Target, an FHA domain-containing protein from Pseudonocardiaceae (possibly one domain of it): MICAVCGHGNPAGAATCQICGNPLVVAARQETTQAPAVLTCPSCGATVPDPANLVCVECLTTLGAPPGGPSVAFTGWRVALPNPGSVLLGRDPEQSPSAGHLAPHDNVSRRHATVGVEPDGSMWVRDEYSANGTFVNDVPVPAGRTVPVSAGDRVRLASDVEAVVEP

Starting design, a 75-residue minibinder: SREEELRRLAEEMVELVELVNKYRDLLQEKGPDDVNFENWVKYQAEFRRLFREYTRLAEPGEGDGFLRAIWRDFN

This is the structural model for those sequences.
């Protein structure tokens, strides 16, 4: 293993250069929090230039929720909401980060509903002309229309997929 | 015959799904429009009518693969 600082050839597995003390390998366990990692999208593999990004800039897959941010909670999984911003809920994997979880639900549209957060923190749901409807607390959202929602409200896609809005 | 009618219904449903999706795409891309909305509603209603008719004429289990596939395409 050649030292990048002094050029000395070191034994395989050496952690530091025998001559100058320069680290030769990233000690994965001791460096768990210090080495900057190149973030990649788990869905498409594209480089994520900013670790604070909520979605992949290439495929729009959710990259992770900031702690304490608003979300939409389904049974056994959840969708972080950008704050501000919006997320498409549906079966289309090119447009919806939740498509994998929604794929088995034949009554859910490819582009079903959008959930959004405004800069002032207010949240809303828009029906995207879904075939089987979007419901807030069992009240239908008119086709293509947007309604306000708050933490604790239930958002239902079609007859069988329901979530709760979380702060 | 019943078999011929089921085939005719299936062919029409395929054409209707294309129209439903065409007008839904226009509404989603370009926003509200009375003509596009009226067409989306019209073709959606006709598709649902034929879907029910196919289901009524088919024997139990007959065409289930097609019905599931076309329903997913409709959505």

The site on the target is made almost entirely of loops. It takes in R91, the helical residue A103, the run from D106 to R111, the run from E128 to N132, and A143. The binder meets it with three helices and its C-terminal residue. All structures and outcomes here come from computational prediction, and none has been measured. Each candidate carries one swap and is compared with the template, the best design up to that point.

What does R52Y do in the binder's second helix, where the arginine has no steady contact with the target?

Result: The candidate ranks better and becomes the template. Y52 packs against the target's G7, outside the main site. A flat aromatic ring can lie close to a glycine, which has no side chain in the way, and this extra contact may account for the gain.

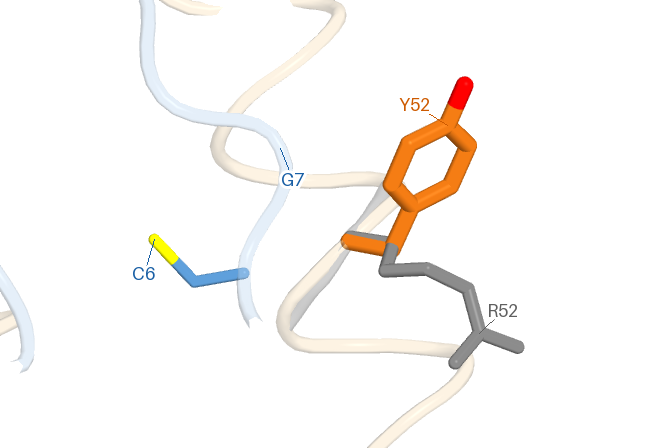
R52Y near the target's C6 and G7, with the old binder laid onto the new pose, the old side chain gray, the new one orange and target residues blue. Only one of the repeated predictions is pictured each time, with dashes for its possible hydrogen bonds; some don't hold up in repeat predictions, and the text doesn't count them.

In the same helix, Q44 only grazes the target's A131. How does Q44S fare?

Result: It comes out ahead in the prediction, so the template now carries both Y52 and S44. The serine has no steady target contact. Elsewhere, the binder's N75 gains packing against the target's S109, while binder F51 leaves target C6 and I19, and Y52 leaves G7. A smaller side chain may let the binder settle more closely into the main site. The contact with G7 is evidently not needed for the better ranking.

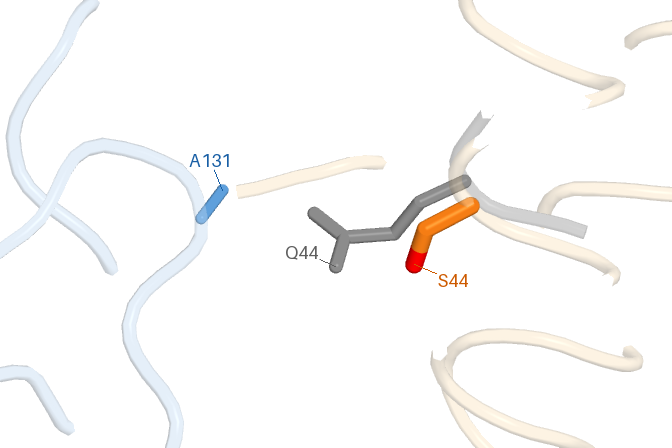
Q44S beside the target's A131.

R68, in the third helix, packs against the target's D106 and forms a salt bridge with it. What follows from R68F?

Result: The swap is predicted to weaken binding greatly, and the template keeps R68. Phenylalanine still packs against D106 but cannot pair with its charge. A nonpolar ring is probably a poor neighbor for a carboxylate, which prefers water or a positive partner.

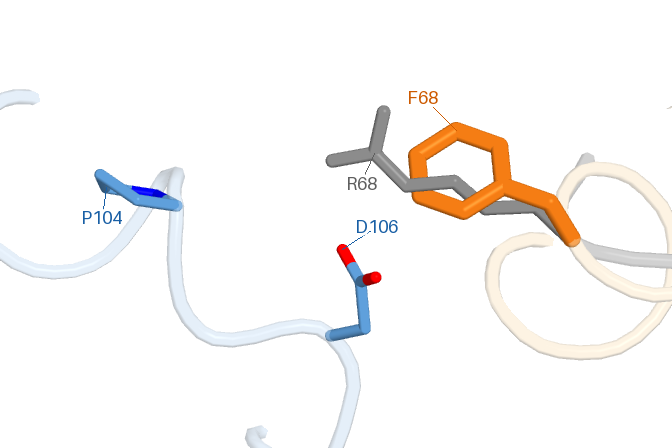
R68F with the target's P104 and D106.

Q28, in the first helix, packs against the target's R111 and hydrogen-bonds to it and to the backbone of E128. What happens when Q28N shortens it?

Result: This candidate ranks worse and is set aside. N28 only brushes R111, E128 and Y129. It has the same amide group as glutamine, but with one carbon fewer it seems unable to reach the hydrogen-bonding partners.

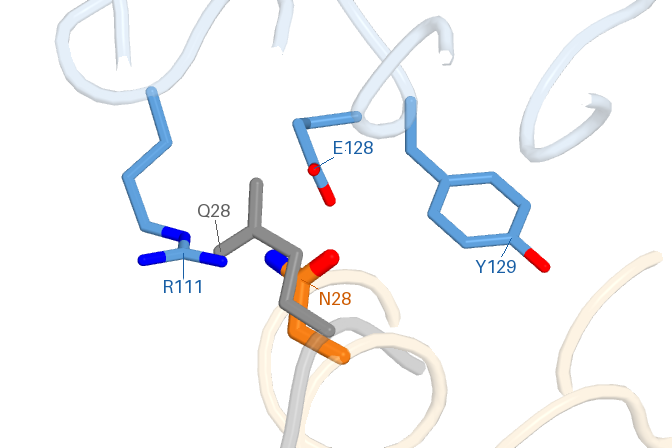
Q28N among the target's R111, E128 and Y129.

The side chain of binder R72 forms a salt bridge with the target's D106, hydrogen-bonds to the backbone of A103, and packs against D106 and the like-charged R91. Its own backbone bonds to R91 and R110. How does R72K compare?

Result: Lysine falls far behind in the prediction, so R72 stays. The backbone bonds and packing on D106 survive, but the salt bridge, the bond to A103 and the packing on R91 go. Binder R68 also stops packing against D106. Positive charge alone appears insufficient, probably because arginine's broad guanidinium group can bridge partners that lysine's single amine cannot.

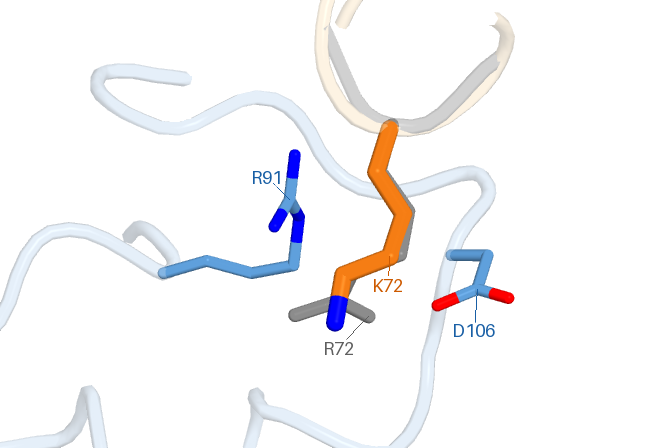
R72K near the target's R91 and D106, with the old binder laid onto the new pose.

P32 lies in a binder loop, at the very edge of contact with the target's Y129. What is the effect of P32F?

Result: The swap is predicted to destabilize the complex and is not kept. F32 is just as marginal a neighbor to Y129, so the contacts do not explain the drop. Proline's rigidity may help shape the turn between the first two helices.

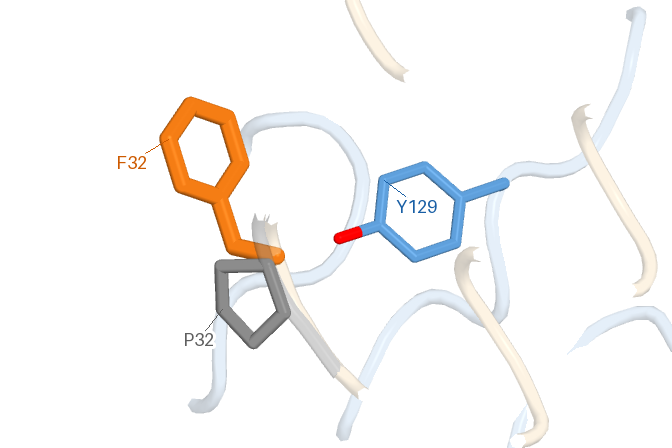
P32F near the target's Y129, with the old binder laid onto the new pose.

R24, in the first helix, packs against the target's Y129 and sits close to the like charge of R110. Where does R24I land?

Result: It ranks far worse, and the template is unchanged. I24 hardly reaches Y129, and the binder's N75 loses its hydrogen bond to the D106 backbone, its packing on V108 and its backbone bond to S109. The long arginine's fit against the tyrosine ring seems to matter more than any repulsion from R110, and it may help hold the rest of the binder in register.

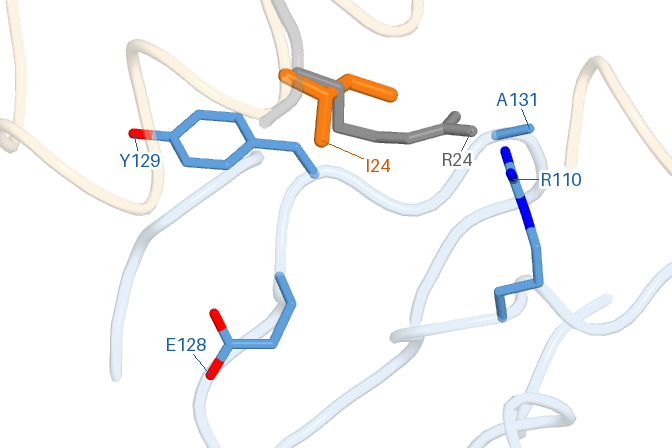
R24I with the target's R110, E128, Y129 and A131.

Back at binder R72, which links the target's R91, A103, D106 and R110, what comes of R72I?

Result: The candidate comes out far behind and is dropped. The prediction finds no reliable pose, so no new contacts can be described. Isoleucine has neither the reach nor the polar tip of arginine, and together with the lysine result this suggests a need for the guanidinium group itself.

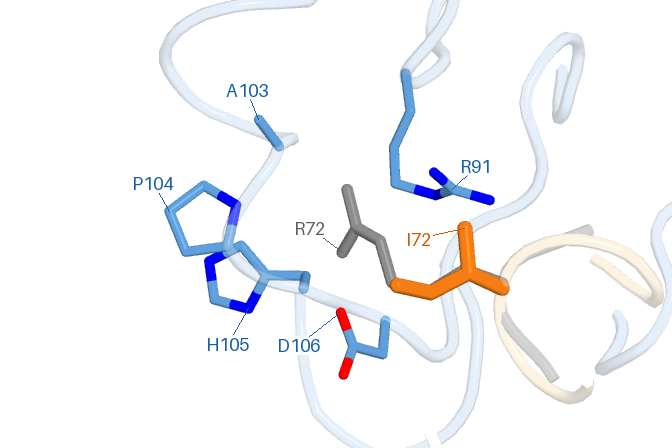
R72I with the target's R91, A103, P104, H105 and D106.

N21, in the first helix, hydrogen-bonds to the target's R110. How does the prediction respond to N21V?

Result: Valine is predicted to destabilize the complex severely, so N21 remains. V21 has no lasting contact with the target, and binder N75 no longer packs against S109. With no oxygen to accept a hydrogen bond, valine probably leaves R110 short of a partner that helps position it.

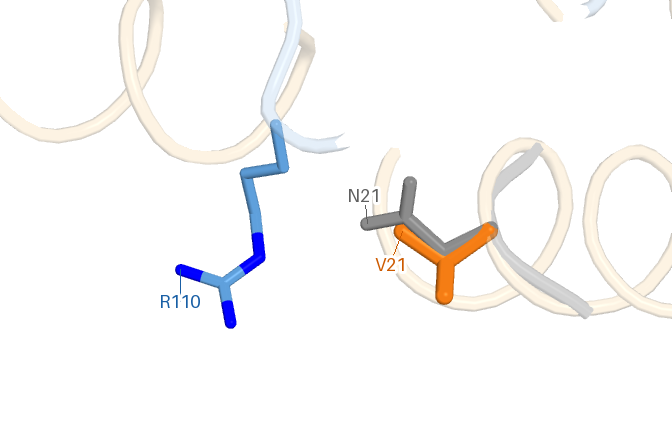
N21V beside the target's R110.

Q28L places a hydrophobic side chain where the binder's glutamine bonds to the target's R111 and E128. What is the outcome?

Result: The template stays, as this candidate ranks much worse. L28 packs against R111, E128 and Y129 but makes no hydrogen bonds, and the backbone of binder R72 loses its bond to R110. Packing apparently cannot compensate for covering polar groups without giving them a partner.

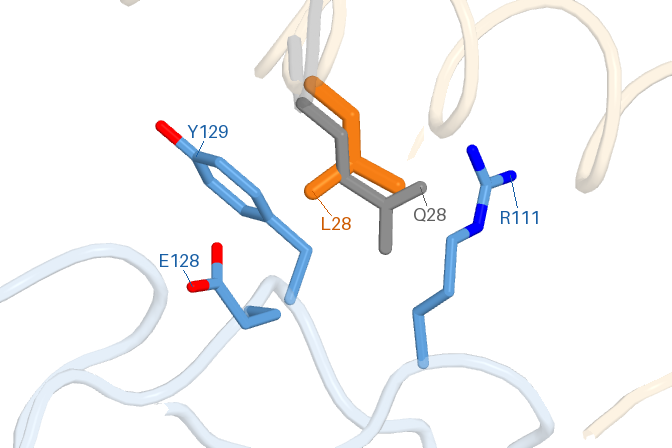
Q28L among the target's R111, E128 and Y129.

N75, the binder's last residue, nestles against the target's N107, V108 and S109. It hydrogen-bonds to S109, N132 and the backbone of D106, while its own backbone bonds to S109 and R110. What if N75Q lengthens it by one carbon?

Result: Predicted binding weakens sharply, and the swap is rejected. No trustworthy pose emerges. Since the amide is retained, the likely cause is geometry: the pocket seems to accept that group only at asparagine's distance from the backbone.

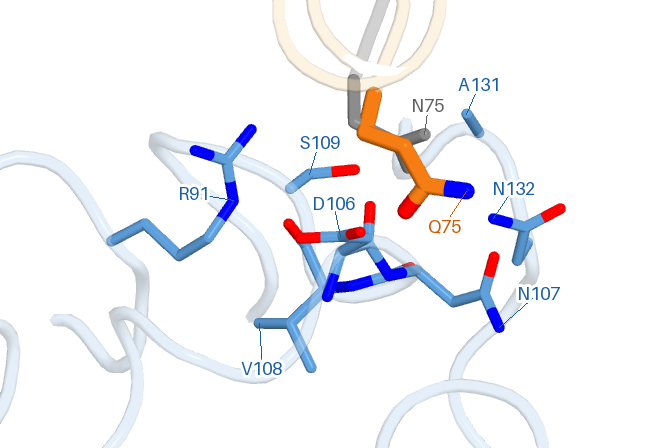
N75Q, with the variant laid onto the earlier design's pose, among the target's R91, D106, N107, V108, S109, A131 and N132.

And what of N75L, in that same pocket formed by the target's D106 to R110 and N132?

Result: Leucine also ranks far worse, again without a dependable pose, and N75 is retained. Leucine branches at the same point as asparagine, but its side chain cannot form hydrogen bonds. The two swaps together suggest that this position needs both short length and polarity.

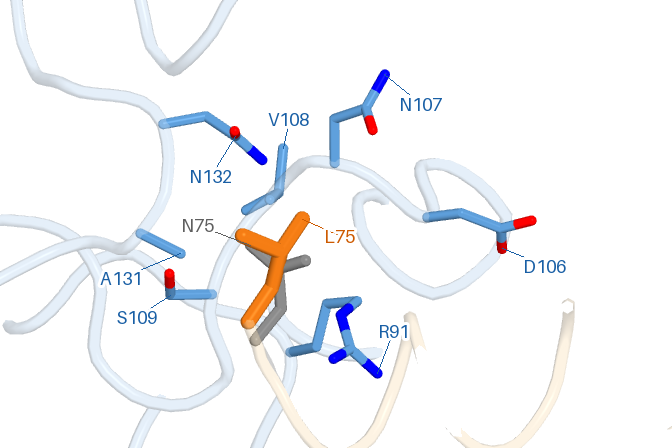
N75L, with the variant laid onto the earlier design's pose, among the target's R91, D106, N107, V108, S109, A131 and N132.

From the second helix, R48 hydrogen-bonds to the target's N132 and the backbone of A131. How does R48Q rank?

Result: It comes out behind the template and is not carried forward. Q48 makes only glancing contact with A131, and the hydrogen bonds are gone. Glutamine can donate such bonds, but it is probably too short to span this gap.

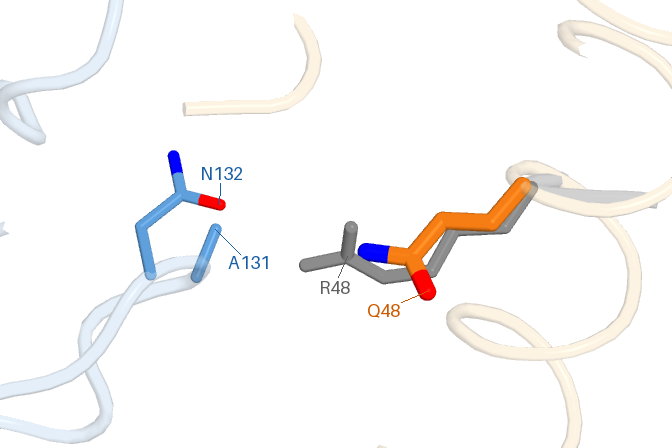
R48Q with the target's A131 and N132.

D73, near the end of the third helix, hydrogen-bonds to the target's R110 through its backbone. What does D73P bring?

Result: The complex is predicted to be much less stable, so D73 stays. The binder adopts a different pose, in which P73 has no steady target contact. Proline lacks a backbone NH and restricts the chain's angles, so it likely distorts the segment that presents R72 and N75.

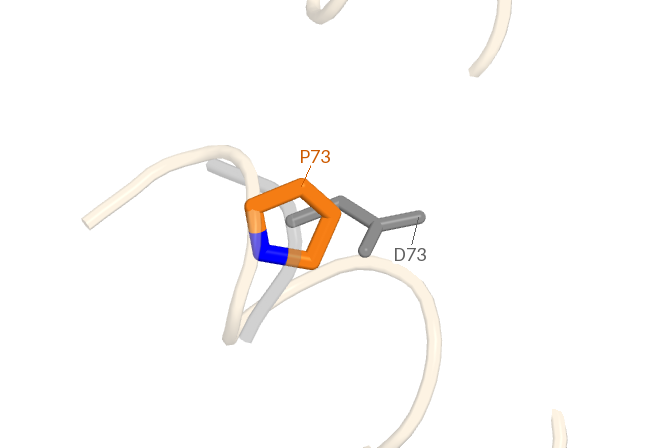
D73P, with the old binder laid onto the new pose and no target residue close enough to be drawn.

Q28M offers a long, flexible side chain in place of the binder's glutamine, with its bonds to the target's R111 and E128. How does it do?

Result: Methionine ranks far below the template and is discarded. Like leucine, it packs against R111, E128 and Y129 without hydrogen bonding, and binder R72 again loses its backbone bond to R110. A short amide appears to cost less here than a hydrophobic group, but only glutamine supplies both reach and polarity among the residues tried.

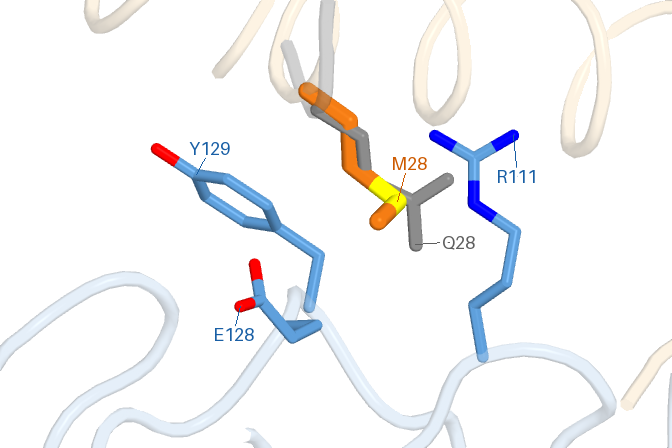
Q28M among the target's R111, E128 and Y129.

D25, in the first helix, has no regular contact with the target. What happens with D25Q?

Result: The swap is predicted to weaken binding substantially, and the template keeps D25. Q25 makes no steady contact either, yet the pose shifts: binder R24 comes off the target's Y129, and binder R72 loses its backbone bond to R110. Direct contacts at position 25 offer no explanation. The aspartate's negative charge may help organize nearby side chains or suit this arginine-rich part of the target.

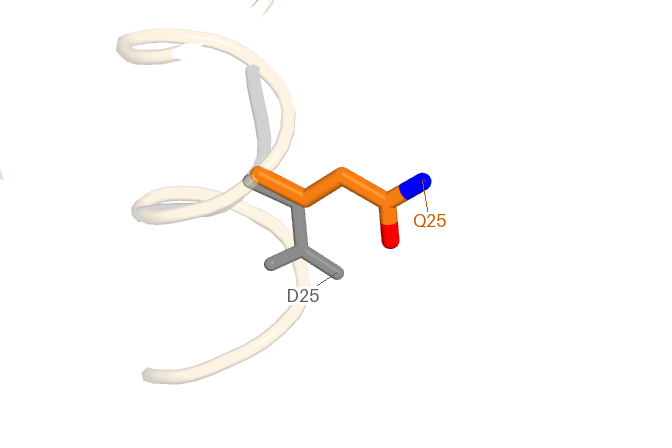
D25Q, with the old binder laid onto the new pose and no target residue close enough to be drawn.

R68A trims away the binder side chain that packs and forms a salt bridge with the target's D106. What is predicted?

Result: The candidate ranks worse and is not adopted. A68 has no steady target contact, binder R72 stops packing against R91, and binder N75 stops packing against S109. Both swaps at position 68 remove the salt bridge, which likely explains why both fall behind. Alanine's smaller penalty suggests that an empty space beside D106 is easier to tolerate than a bulky nonpolar ring.

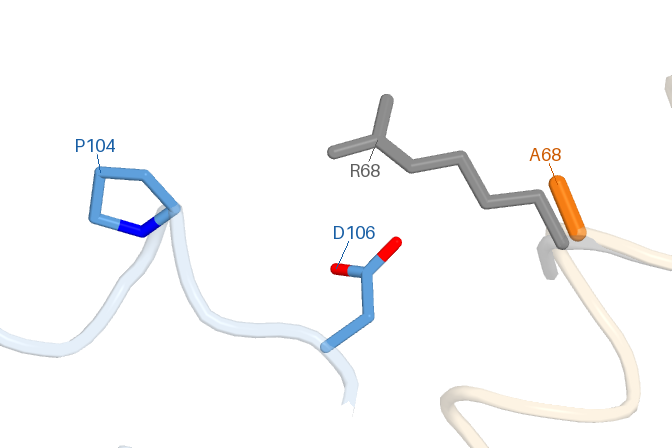
R68A with the target's P104 and D106.

N21D puts a negative charge where the binder's asparagine hydrogen-bonds to the target's R110. Which way does the prediction go?

Result: It comes out behind, and N21 stays. D21 does form a salt bridge with R110, but the backbone of binder R72 loses its bond to that same arginine. The charge may draw R110 away from its other partner. Aspartate costs less than valine, which fits a preference for a polar residue here, ideally a neutral one.

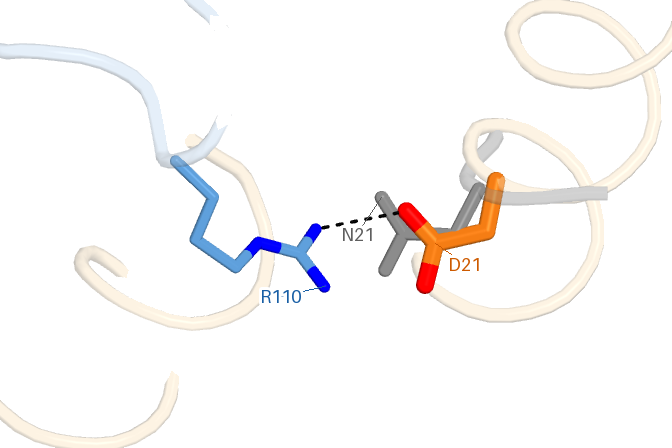
N21D beside the target's R110.

The best design overall carries R52Y and Q44S. It ranks far better than the starting design, and its interface is predicted with confidence.

Final sequence: SREEELRRLAEEMVELVELVNKYRDLLQEKGPDDVNFENWVKYSAEFRRLFYEYTRLAEPGEGDGFLRAIWRDFN

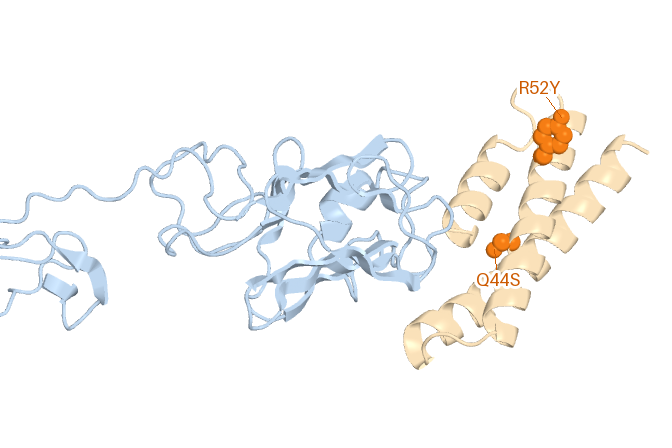
The whole final complex, with the target pale blue, the binder pale orange and the side chains that differ from the start shown as orange spheres.

What does this target want from a binder? The predictions favor a precise polar fit to its loops. At the binder's C-terminal end, that means asparagine at 75 for the pocket around the target's S109, arginines at 68 and 72 for D106, and an undistorted backbone at 72 and 73 for R110. In the first two helices, they favor a neutral amide at 21 for R110, glutamine at 28 for R111 and E128, and long arginines at 24 for Y129 and at 48 for A131 and N132.

Binder L27, F37 and W40 cover the target's Y129, with the two aromatics also reaching A143, while W71 meets D106 and N107 and F74 meets A131. These positions are untested, so their importance is inferred from the modelled contacts alone.

The predicted gains come at the margins, from tyrosine at 52 and a small serine at 44, neither of which steadily touches the target in the final model. The predictions argue against hydrophobic replacements for the polar contacts, against changes in their length even when charge or amide is preserved, and against proline at 73. They also favor leaving D25 and P32 in place, although these have little or no contact with the target.